# Substitutions in a minibinder against a Rhodanobacteraceae methyltransferase

The target is a class I SAM-dependent methyltransferase from Rhodanobacteraceae, or possibly one domain of it.

Target: MLASQRDRLVRDRFQKLALDLLPSGADVLDFGAGTGIDAKVYAANGHLTFVHEPSAAMCEYMTQYCRDEIACKTIITAASPLTCKVQAVTANFAVLNHFADHTALFEELSLVVQQDGFVLANMLNPYYLGDARYGWWRANIMNLVRRGHYAIASESHIHRFSPHVVTRAAAPYFRLERLIPRGFGWATDLYMFLLFRRT

Starting binder: FEAFLNGIVSNFFNMSDKNAIKFDAYQAMKTLRKLLGGADDDDDEFDDEEEAIIASLSPEERQAAYELYLEAKKIFDALSQ

Structure prediction before any mutation:
Amino acid sequence: MLASQRDRLVRDRFQKLALDLLPSGADVLDFGAGTGIDAKVYAANGHLTFVHEPSAAMCEYMTQYCRDEIACKTIITAASPLTCKVQAVTANFAVLNHFADHTALFEELSLVVQQDGFVLANMLNPYYLGDARYGWWRANIMNLVRRGHYAIASESHIHRFSPHVVTRAAAPYFRLERLIPRGFGWATDLYMFLLFRRT
Amino acid sequence: FEAFLNGIVSNFFNMSDKNAIKFDAYQAMKTLRKLLGGADDDDDEFDDEEEAIIASLSPEERQAAYELYLEAKKIFDALSQ
């Protein structure tokens, strides 16, 4: 991931989009913050940044990596999602693919995200050509077409979704405002970005 | 920023169930066609990674991919009338 040029480009594009969308001085929740790479960028750009990360190992790296921001309270590490009131939630690098159903999550996020705020998510593209070479993709692609969702038996914690399934789970609290790449389904993109606007 | 342009993209992807399934069938067809080495409407040259992926398929895997392509096309055509 961090050594991959593709992942660095994806991270840069995600961060740029998030920063372009954020009003000056707006607060952000980094949902699934990992080691805090994205949170550090948002804090450096003047955004008070709350972080949610359930992995203790990732949090340990984050407290060293972001120690200056934590000390000056531009990053707040003790956040439960429900303790925040923010303009934006960011979920980078397939955080939402770890949920079998997003309905409860979006309901919770509706309490966190202000009116006209947003959720920006980076999710696995279920039509990526690089995955299509594998038997598990071919075994499941028609489940995706017919039902919009599948999980691989050997990786039951990682789910794939068509965008319309995620969009429905976000309703009525959020509407899909943007799907990137434009025209979605370009087979060369490992990830898709979904921008949900709080209604 | 142009909220109108973003609204057009958003409306495109806030579809009825029928159109959502049709969209997914179309995207499955595009990926499977590419996997089989076929050109598509907006085709660029395959890069080295794509060529390696296409070359990696056995004849049995190609036949399975082709059958999936036909299945997705059947769904797409049925929903397109």

All structures and binding changes here are computed predictions, not experimental observations.

## Step 1: I21F+E50I

Q: Binder I21 (helix 2) grazes target V145, and E50 (helix 3) rests on target L129. Would I regret ordering I21F+E50I?

A: Probably; predicted binding falls sharply, with no reliable pose to explain why. The starting binder remains the parent sequence, on which the next step builds.

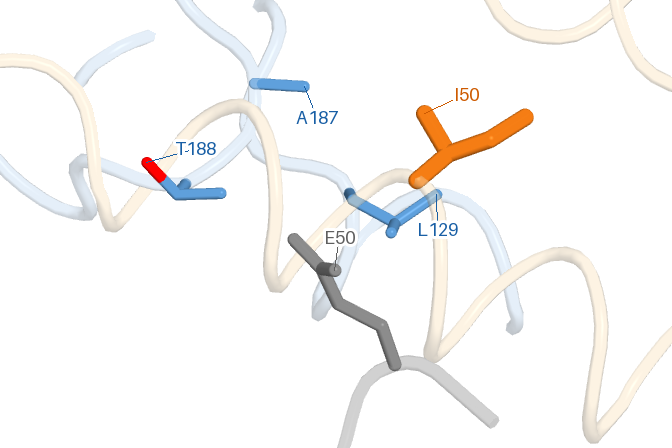
E50I overlaid on the earlier pose, with the old side chain gray, the new one orange, and target L129, A187 and T188 blue. Throughout, dashed lines are the polar contacts of just the one model drawn; only those that persist from model to model count as bonds in the text.

## Step 2: N6M+A64E

Q: Neither binder N6 (helix 1) nor A64 (helix 4) steadily touches the target. Does N6M+A64E strengthen or weaken the complex?

A: It is predicted to strengthen it. E64 forms a salt bridge with target R138, while M6 finds no steady partner. The charge pair is a plausible cause, though neither substitution is tested alone. Both enter the parent sequence.

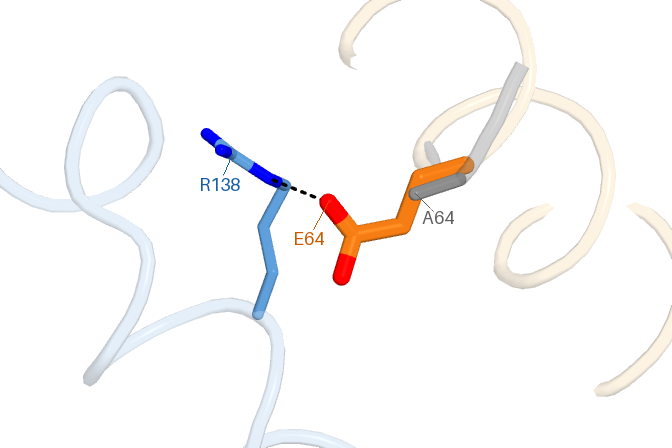
A64E beside target R138.

## Step 3: F13N+K22L+Q27L

Q: Binder loop residue F13 touches target A171, F174 and R175. In helix 2, K22 has no steady partner and Q27 meets target Y127 and W186. Can I order F13N+K22L+Q27L without losing binding?

A: Yes, predicted binding holds steady. N13 hydrogen-bonds to the backbone of target L176, perhaps offsetting the lost ring, and L27 keeps glutamine's partners. The parent sequence stays.

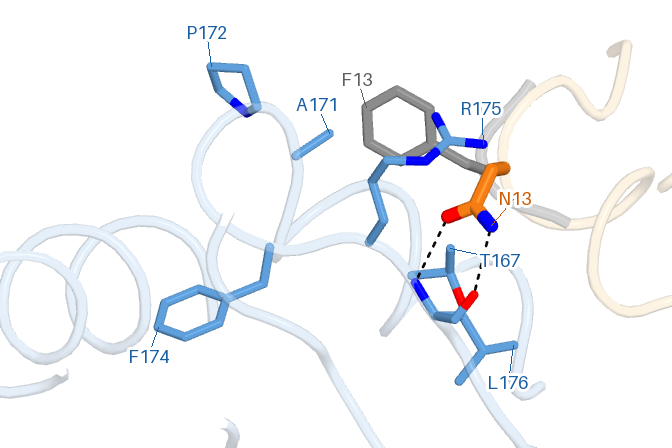
F13N near target A171, F174, R175 and L176.

## Step 4: M15L+Q27L+K30Y

Q: In binder helix 2, M15 touches target H164, Q27 meets target Y127 and W186, and K30 grazes target G183. What does M15L+Q27L+K30Y do to the interaction?

A: Nothing notable is predicted. Y30 lies against target F184 and A187 while L15 eases off H164, possibly an even trade. None is kept.

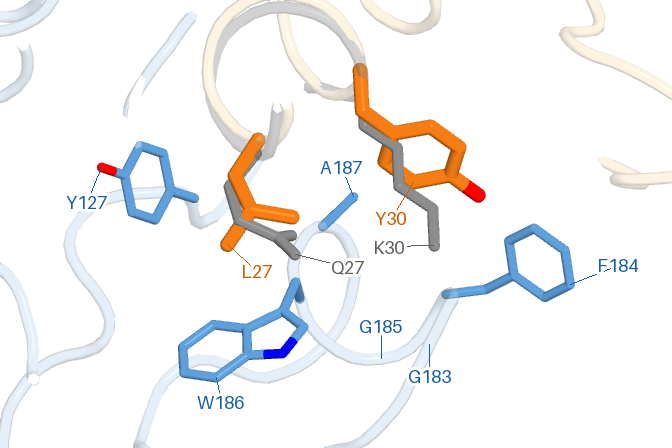
Q27L and K30Y near target Y127, F184, W186 and A187.

## Step 5: F12I+F13N+M15L

Q: Binder F12 (helix 1) contacts target P163, H164, L176 and L179; F13 meets target A171, F174 and R175; M15 touches target H164. Is F12I+F13N+M15L an order I'd regret?

A: Not really; modelled binding is about the same. I12 loses target L179, but hydrogen bonds from N13 to target L176 and from L15's backbone to target R168 may compensate. The parent sequence stays.

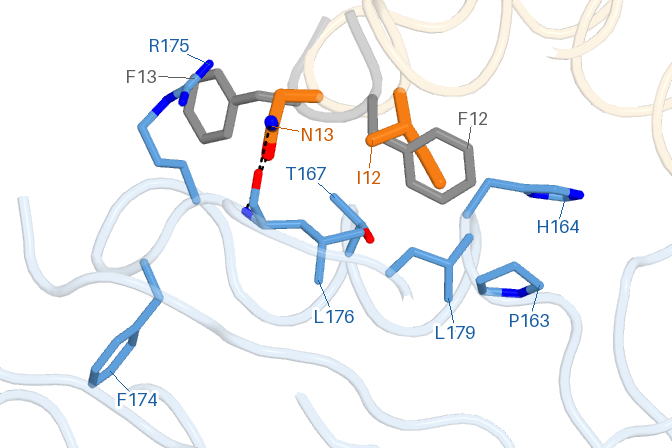
F12I and F13N near target P163, H164, R175 and L176.

## Step 6: F12L+I21F+L68D

Q: Binder F12 sits against target P163, H164, L176 and L179; I21 brushes target V145 and R146; L68 (helix 4) contacts target R138 and I141. Does F12L+I21F+L68D strengthen or weaken the complex?

A: It greatly weakens the modelled complex, leaves no trustworthy pose and is dropped. Aspartate beside hydrophobic target I141 may be costly, and I21F, shared with step 1, is also suspect.

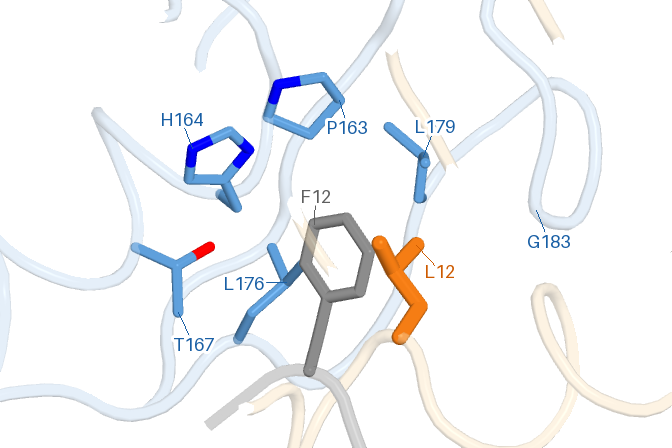
F12L near target P163, H164, L176 and L179.

## Step 7: D24T+K34W+E64D

Q: In binder helix 2, D24 hydrogen-bonds to target Y127, S162 and H164, and K34 touches target L129. Binder E64 pairs with target R138. Can I order D24T+K34W+E64D without worry?

A: No, predicted binding drops steeply, so it is discarded. The binder shifts, T24 keeps the Y127 hydrogen bond but loses the others, and W34 only skims L129. D64 loses R138, perhaps because aspartate is too short.

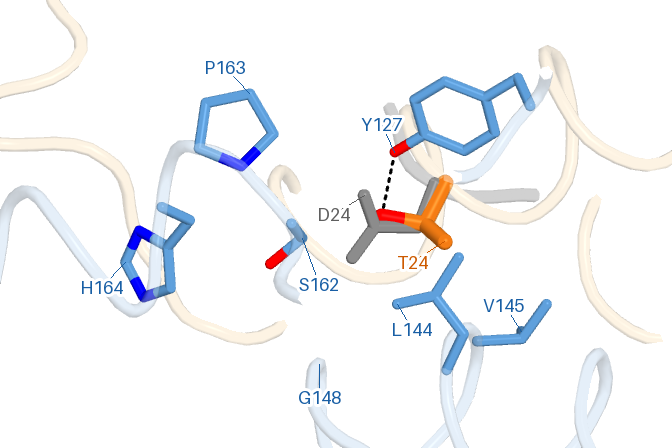
D24T near target Y127, L144, V145, S162 and H164.

## Step 8: E2L+T31L+L32S

Q: Binder E2 (helix 1) touches target F184. In helix 2, T31 hydrogen-bonds to target Y127's backbone, and both T31 and L32 contact target W137. What does E2L+T31L+L32S do to the interaction?

A: It is predicted to loosen it severely, and no dependable pose emerges. Leucine lacks threonine's hydroxyl and serine offers tryptophan little surface, so either could contribute. None is kept.

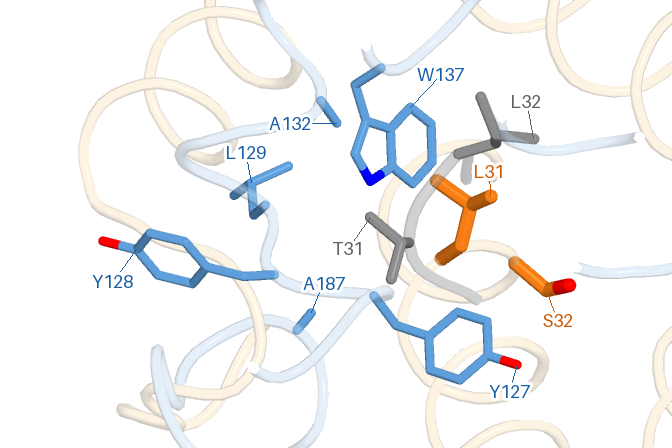
T31L and L32S overlaid on the earlier pose, near target Y127, L129 and W137.

## Step 9: D24S+K34R+D44P

Q: Binder D24 hydrogen-bonds to target Y127, S162 and H164, K34 touches target L129, and loop residue D44 has no steady partner. Would I regret ordering D24S+K34R+D44P?

A: No, predicted binding improves. S24 keeps only the Y127 hydrogen bond, but R34, P44 and K30 now contact target F184, and binder F23 gains target Y127 and W186. Covering these aromatics plausibly helps, though the credit cannot be divided. All three substitutions enter the parent sequence.

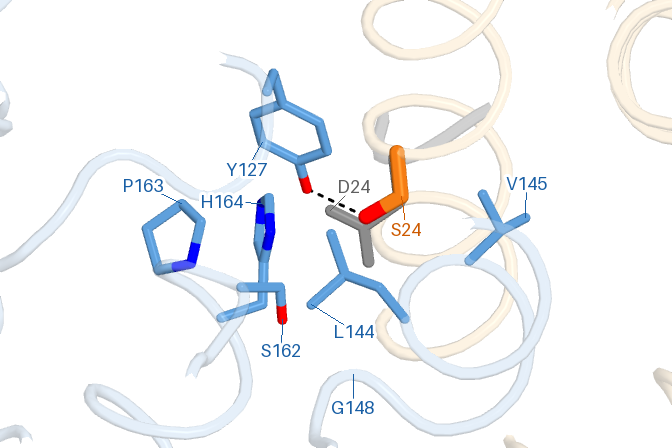
D24S near target Y127, V145, S162 and H164.

## Step 10: E64K+I75V

Q: In binder helix 4, E64 pairs with target R138 and I75 leans on target V145 and R146. Does E64K+I75V strengthen or weaken the complex?

A: The computed complex is much weaker, and its geometry uncertain. Lysine probably repels R138, and valine may fall short of isoleucine's partners. Both are dropped.

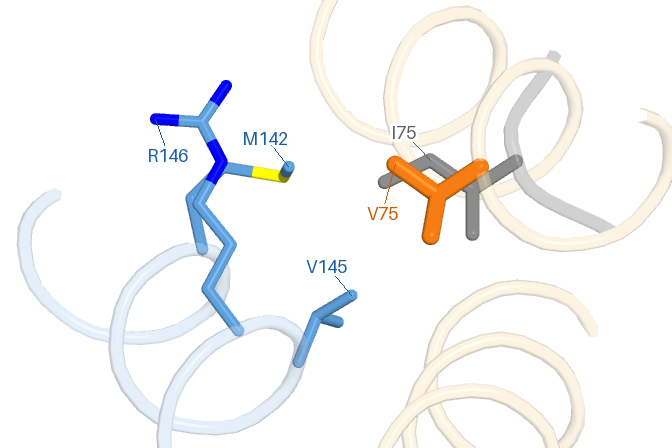
I75V near target M142, V145 and R146.

## Step 11: F23Y+E50A

Q: Binder F23 (helix 2) nestles against target Y127, P163 and W186, and E50 touches target L129. Can I order F23Y+E50A without losing binding?

A: No, binding is expected to drop. Both new residues make only glancing contact, and binder K30 and R34 lose target F184. The added hydroxyl may suit this hydrophobic patch poorly, although E50A could also matter. The parent sequence stays.

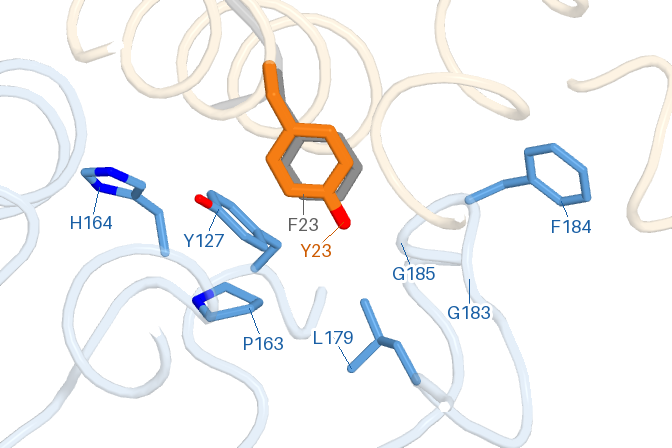
F23Y near target Y127, P163, L179 and F184.

## Step 12: P44F+E64L

Q: Binder P44 rests on target F184, and E64 pairs with target R138. What does P44F+E64L do to the interaction?

A: It loosens the predicted interaction drastically, leaving no credible pose. Leucine cannot form the salt bridge, and losing proline may make the loop floppier. Neither is kept.

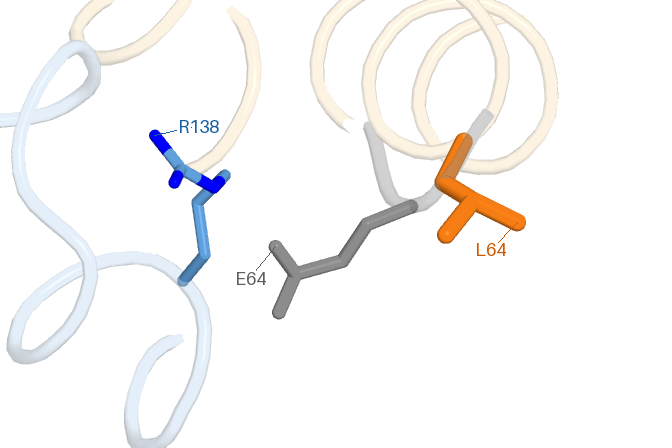
E64L overlaid on the earlier pose, beside target R138.

## Step 13: D17H+A20K

Q: In binder helix 2, D17 forms a salt bridge with target R168 and A20 touches target H164. Is D17H+A20K an order I'd regret?

A: Probably; modelled binding is far worse and the binder's placement is unclear. Removing an acid while adding a long cation near R168 is likely unfavorable. Both are discarded.

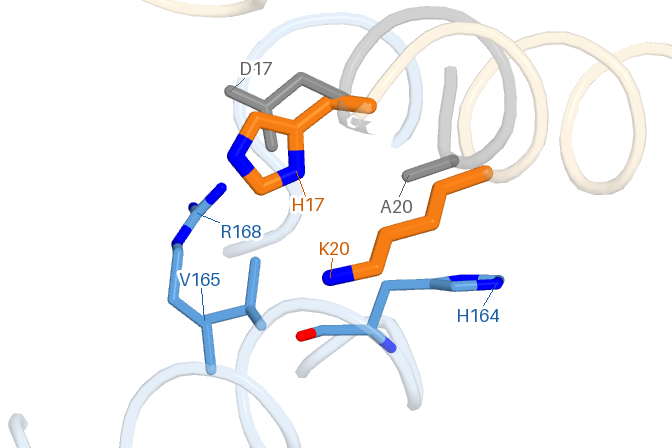
D17H and A20K overlaid on the earlier pose, near target H164, V165 and R168.

## Step 14: F23L+E49Q+E61K

Q: Binder F23 contacts target Y127, P163 and W186, while E49 (helix 3) and E61 (helix 4) pair with target R6 and R138, respectively. Does F23L+E49Q+E61K strengthen or weaken the complex?

A: It is predicted to weaken it greatly. The binder shifts, with L23 meeting target H164, Q49 meeting target T188 and K61 skimming the area around target R133. Losing both salt bridges and the ring probably contributes. The parent sequence stays.

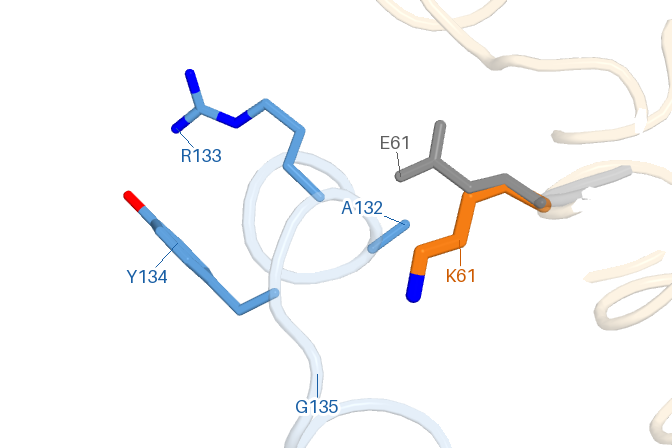
E61K near target A132, R133 and Y134, with the old binder overlaid on the new pose.

## Step 15: F23L+L57A

Q: Binder F23 lies against target Y127, P163 and W186, and loop residue L57 brushes target R133 and R138. Can I safely order F23L+L57A?

A: No, predicted binding plunges, with no reliable pose. Every variant replacing F23 has fared worse, suggesting that phenylalanine matters, though it is never changed alone. Neither substitution is kept.

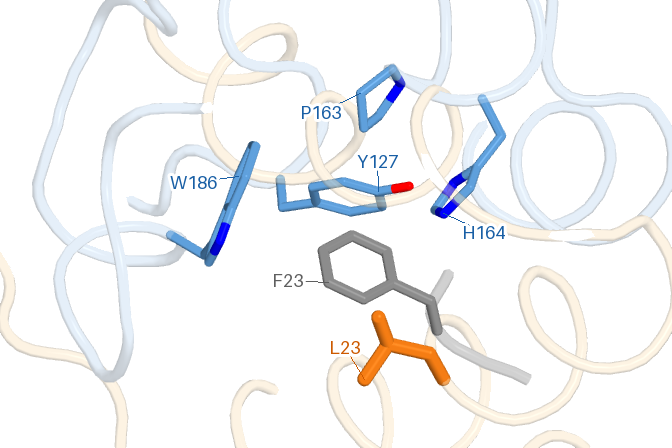
F23L overlaid on the earlier pose, near target Y127, P163 and W186.

## Step 16: D17N+A25E+A28V

Q: In binder helix 2, D17 pairs with target R168, A25 grazes target V145 and A28 touches target I141. What does D17N+A25E+A28V do to the interaction?

A: The modelled interaction loosens severely and the pose is unresolved. Asparagine lacks the charge for R168, and larger residues may crowd the hydrophobic target helix. All are dropped.

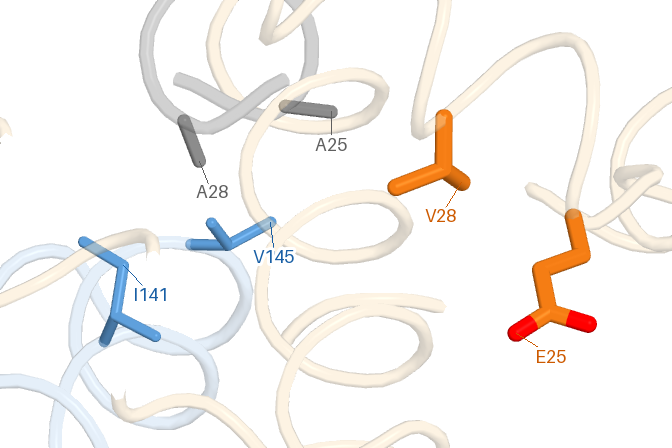
A28V and A25E overlaid on the earlier pose, near target I141 and V145.

## Step 17: A20N+A25V+A65R

Q: Binder A20 touches target H164, A25 brushes target V145, and A65 (helix 4) just reaches target R138. Would I regret ordering A20N+A25V+A65R?

A: Probably; predicted binding is much worse, with no convincing pose. These sites may have little spare room, and arginine could repel R138. The parent sequence stays.

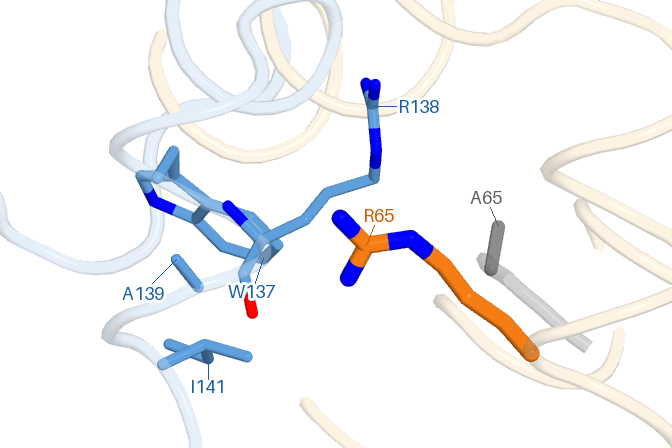
A65R overlaid on the earlier pose, near target W137, R138 and I141.

## Step 18: Q27V+P44R+I53E

Q: Binder Q27 meets target Y127 and W186, P44 touches target F184, and I53 (helix 3) leans on target R133. Does Q27V+P44R+I53E strengthen or weaken the complex?

A: It greatly weakens the predicted complex and is discarded. All three positions keep their partners, and E53 even adds a salt bridge to R133. Binder K30 loses target F184 and T31 loses packing against target Y127, but the contacts do not fully explain so large a drop.

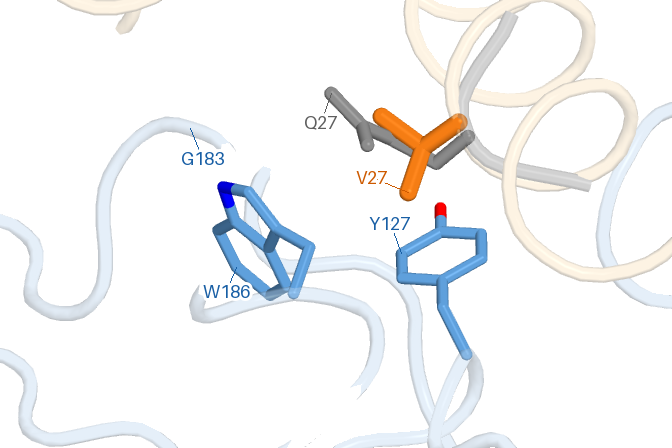
Q27V near target Y127, G183 and W186.

## The design carrying N6M+D24S+K34R+D44P+A64E

The best design comes from step 9, and its predicted binding is far better than the starting binder's.

Final binder: FEAFLMGIVSNFFNMSDKNAIKFSAYQAMKTLRRLLGGADDDDPEFDDEEEAIIASLSPEERQEAYELYLEAKKIFDALSQ

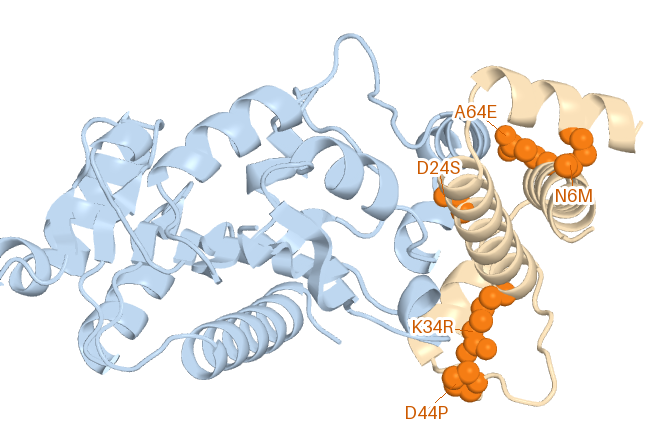
The final complex, with the target pale blue, the binder pale orange and the substituted side chains as orange spheres.

The predictions favor a binder whose helix 2 covers the target's hydrophobic surface. That means phenylalanine at binder position 23 against target Y127, P163 and W186, small hydrogen-bonding residues at 24 and 31 for Y127, and leucines at 32 and 35 for target W137 and L129. Binder K30, R34 and P44 extend the cover to target F184.

They also favor acids facing the target's arginines: binder D17 with R168, E49 with R6, E61 and E64 with R138, and E71 with R146. An extra salt bridge, however, guarantees no gain.

Binder positions 12, 13, 15 and 22 appear to tolerate some change. The predictions argue against replacing F23, removing the paired acids, placing cations near target R138 or R168, and enlarging binder positions 20, 21, 25 or 28. Because the substitutions always come in groups, each single-position preference remains an inference.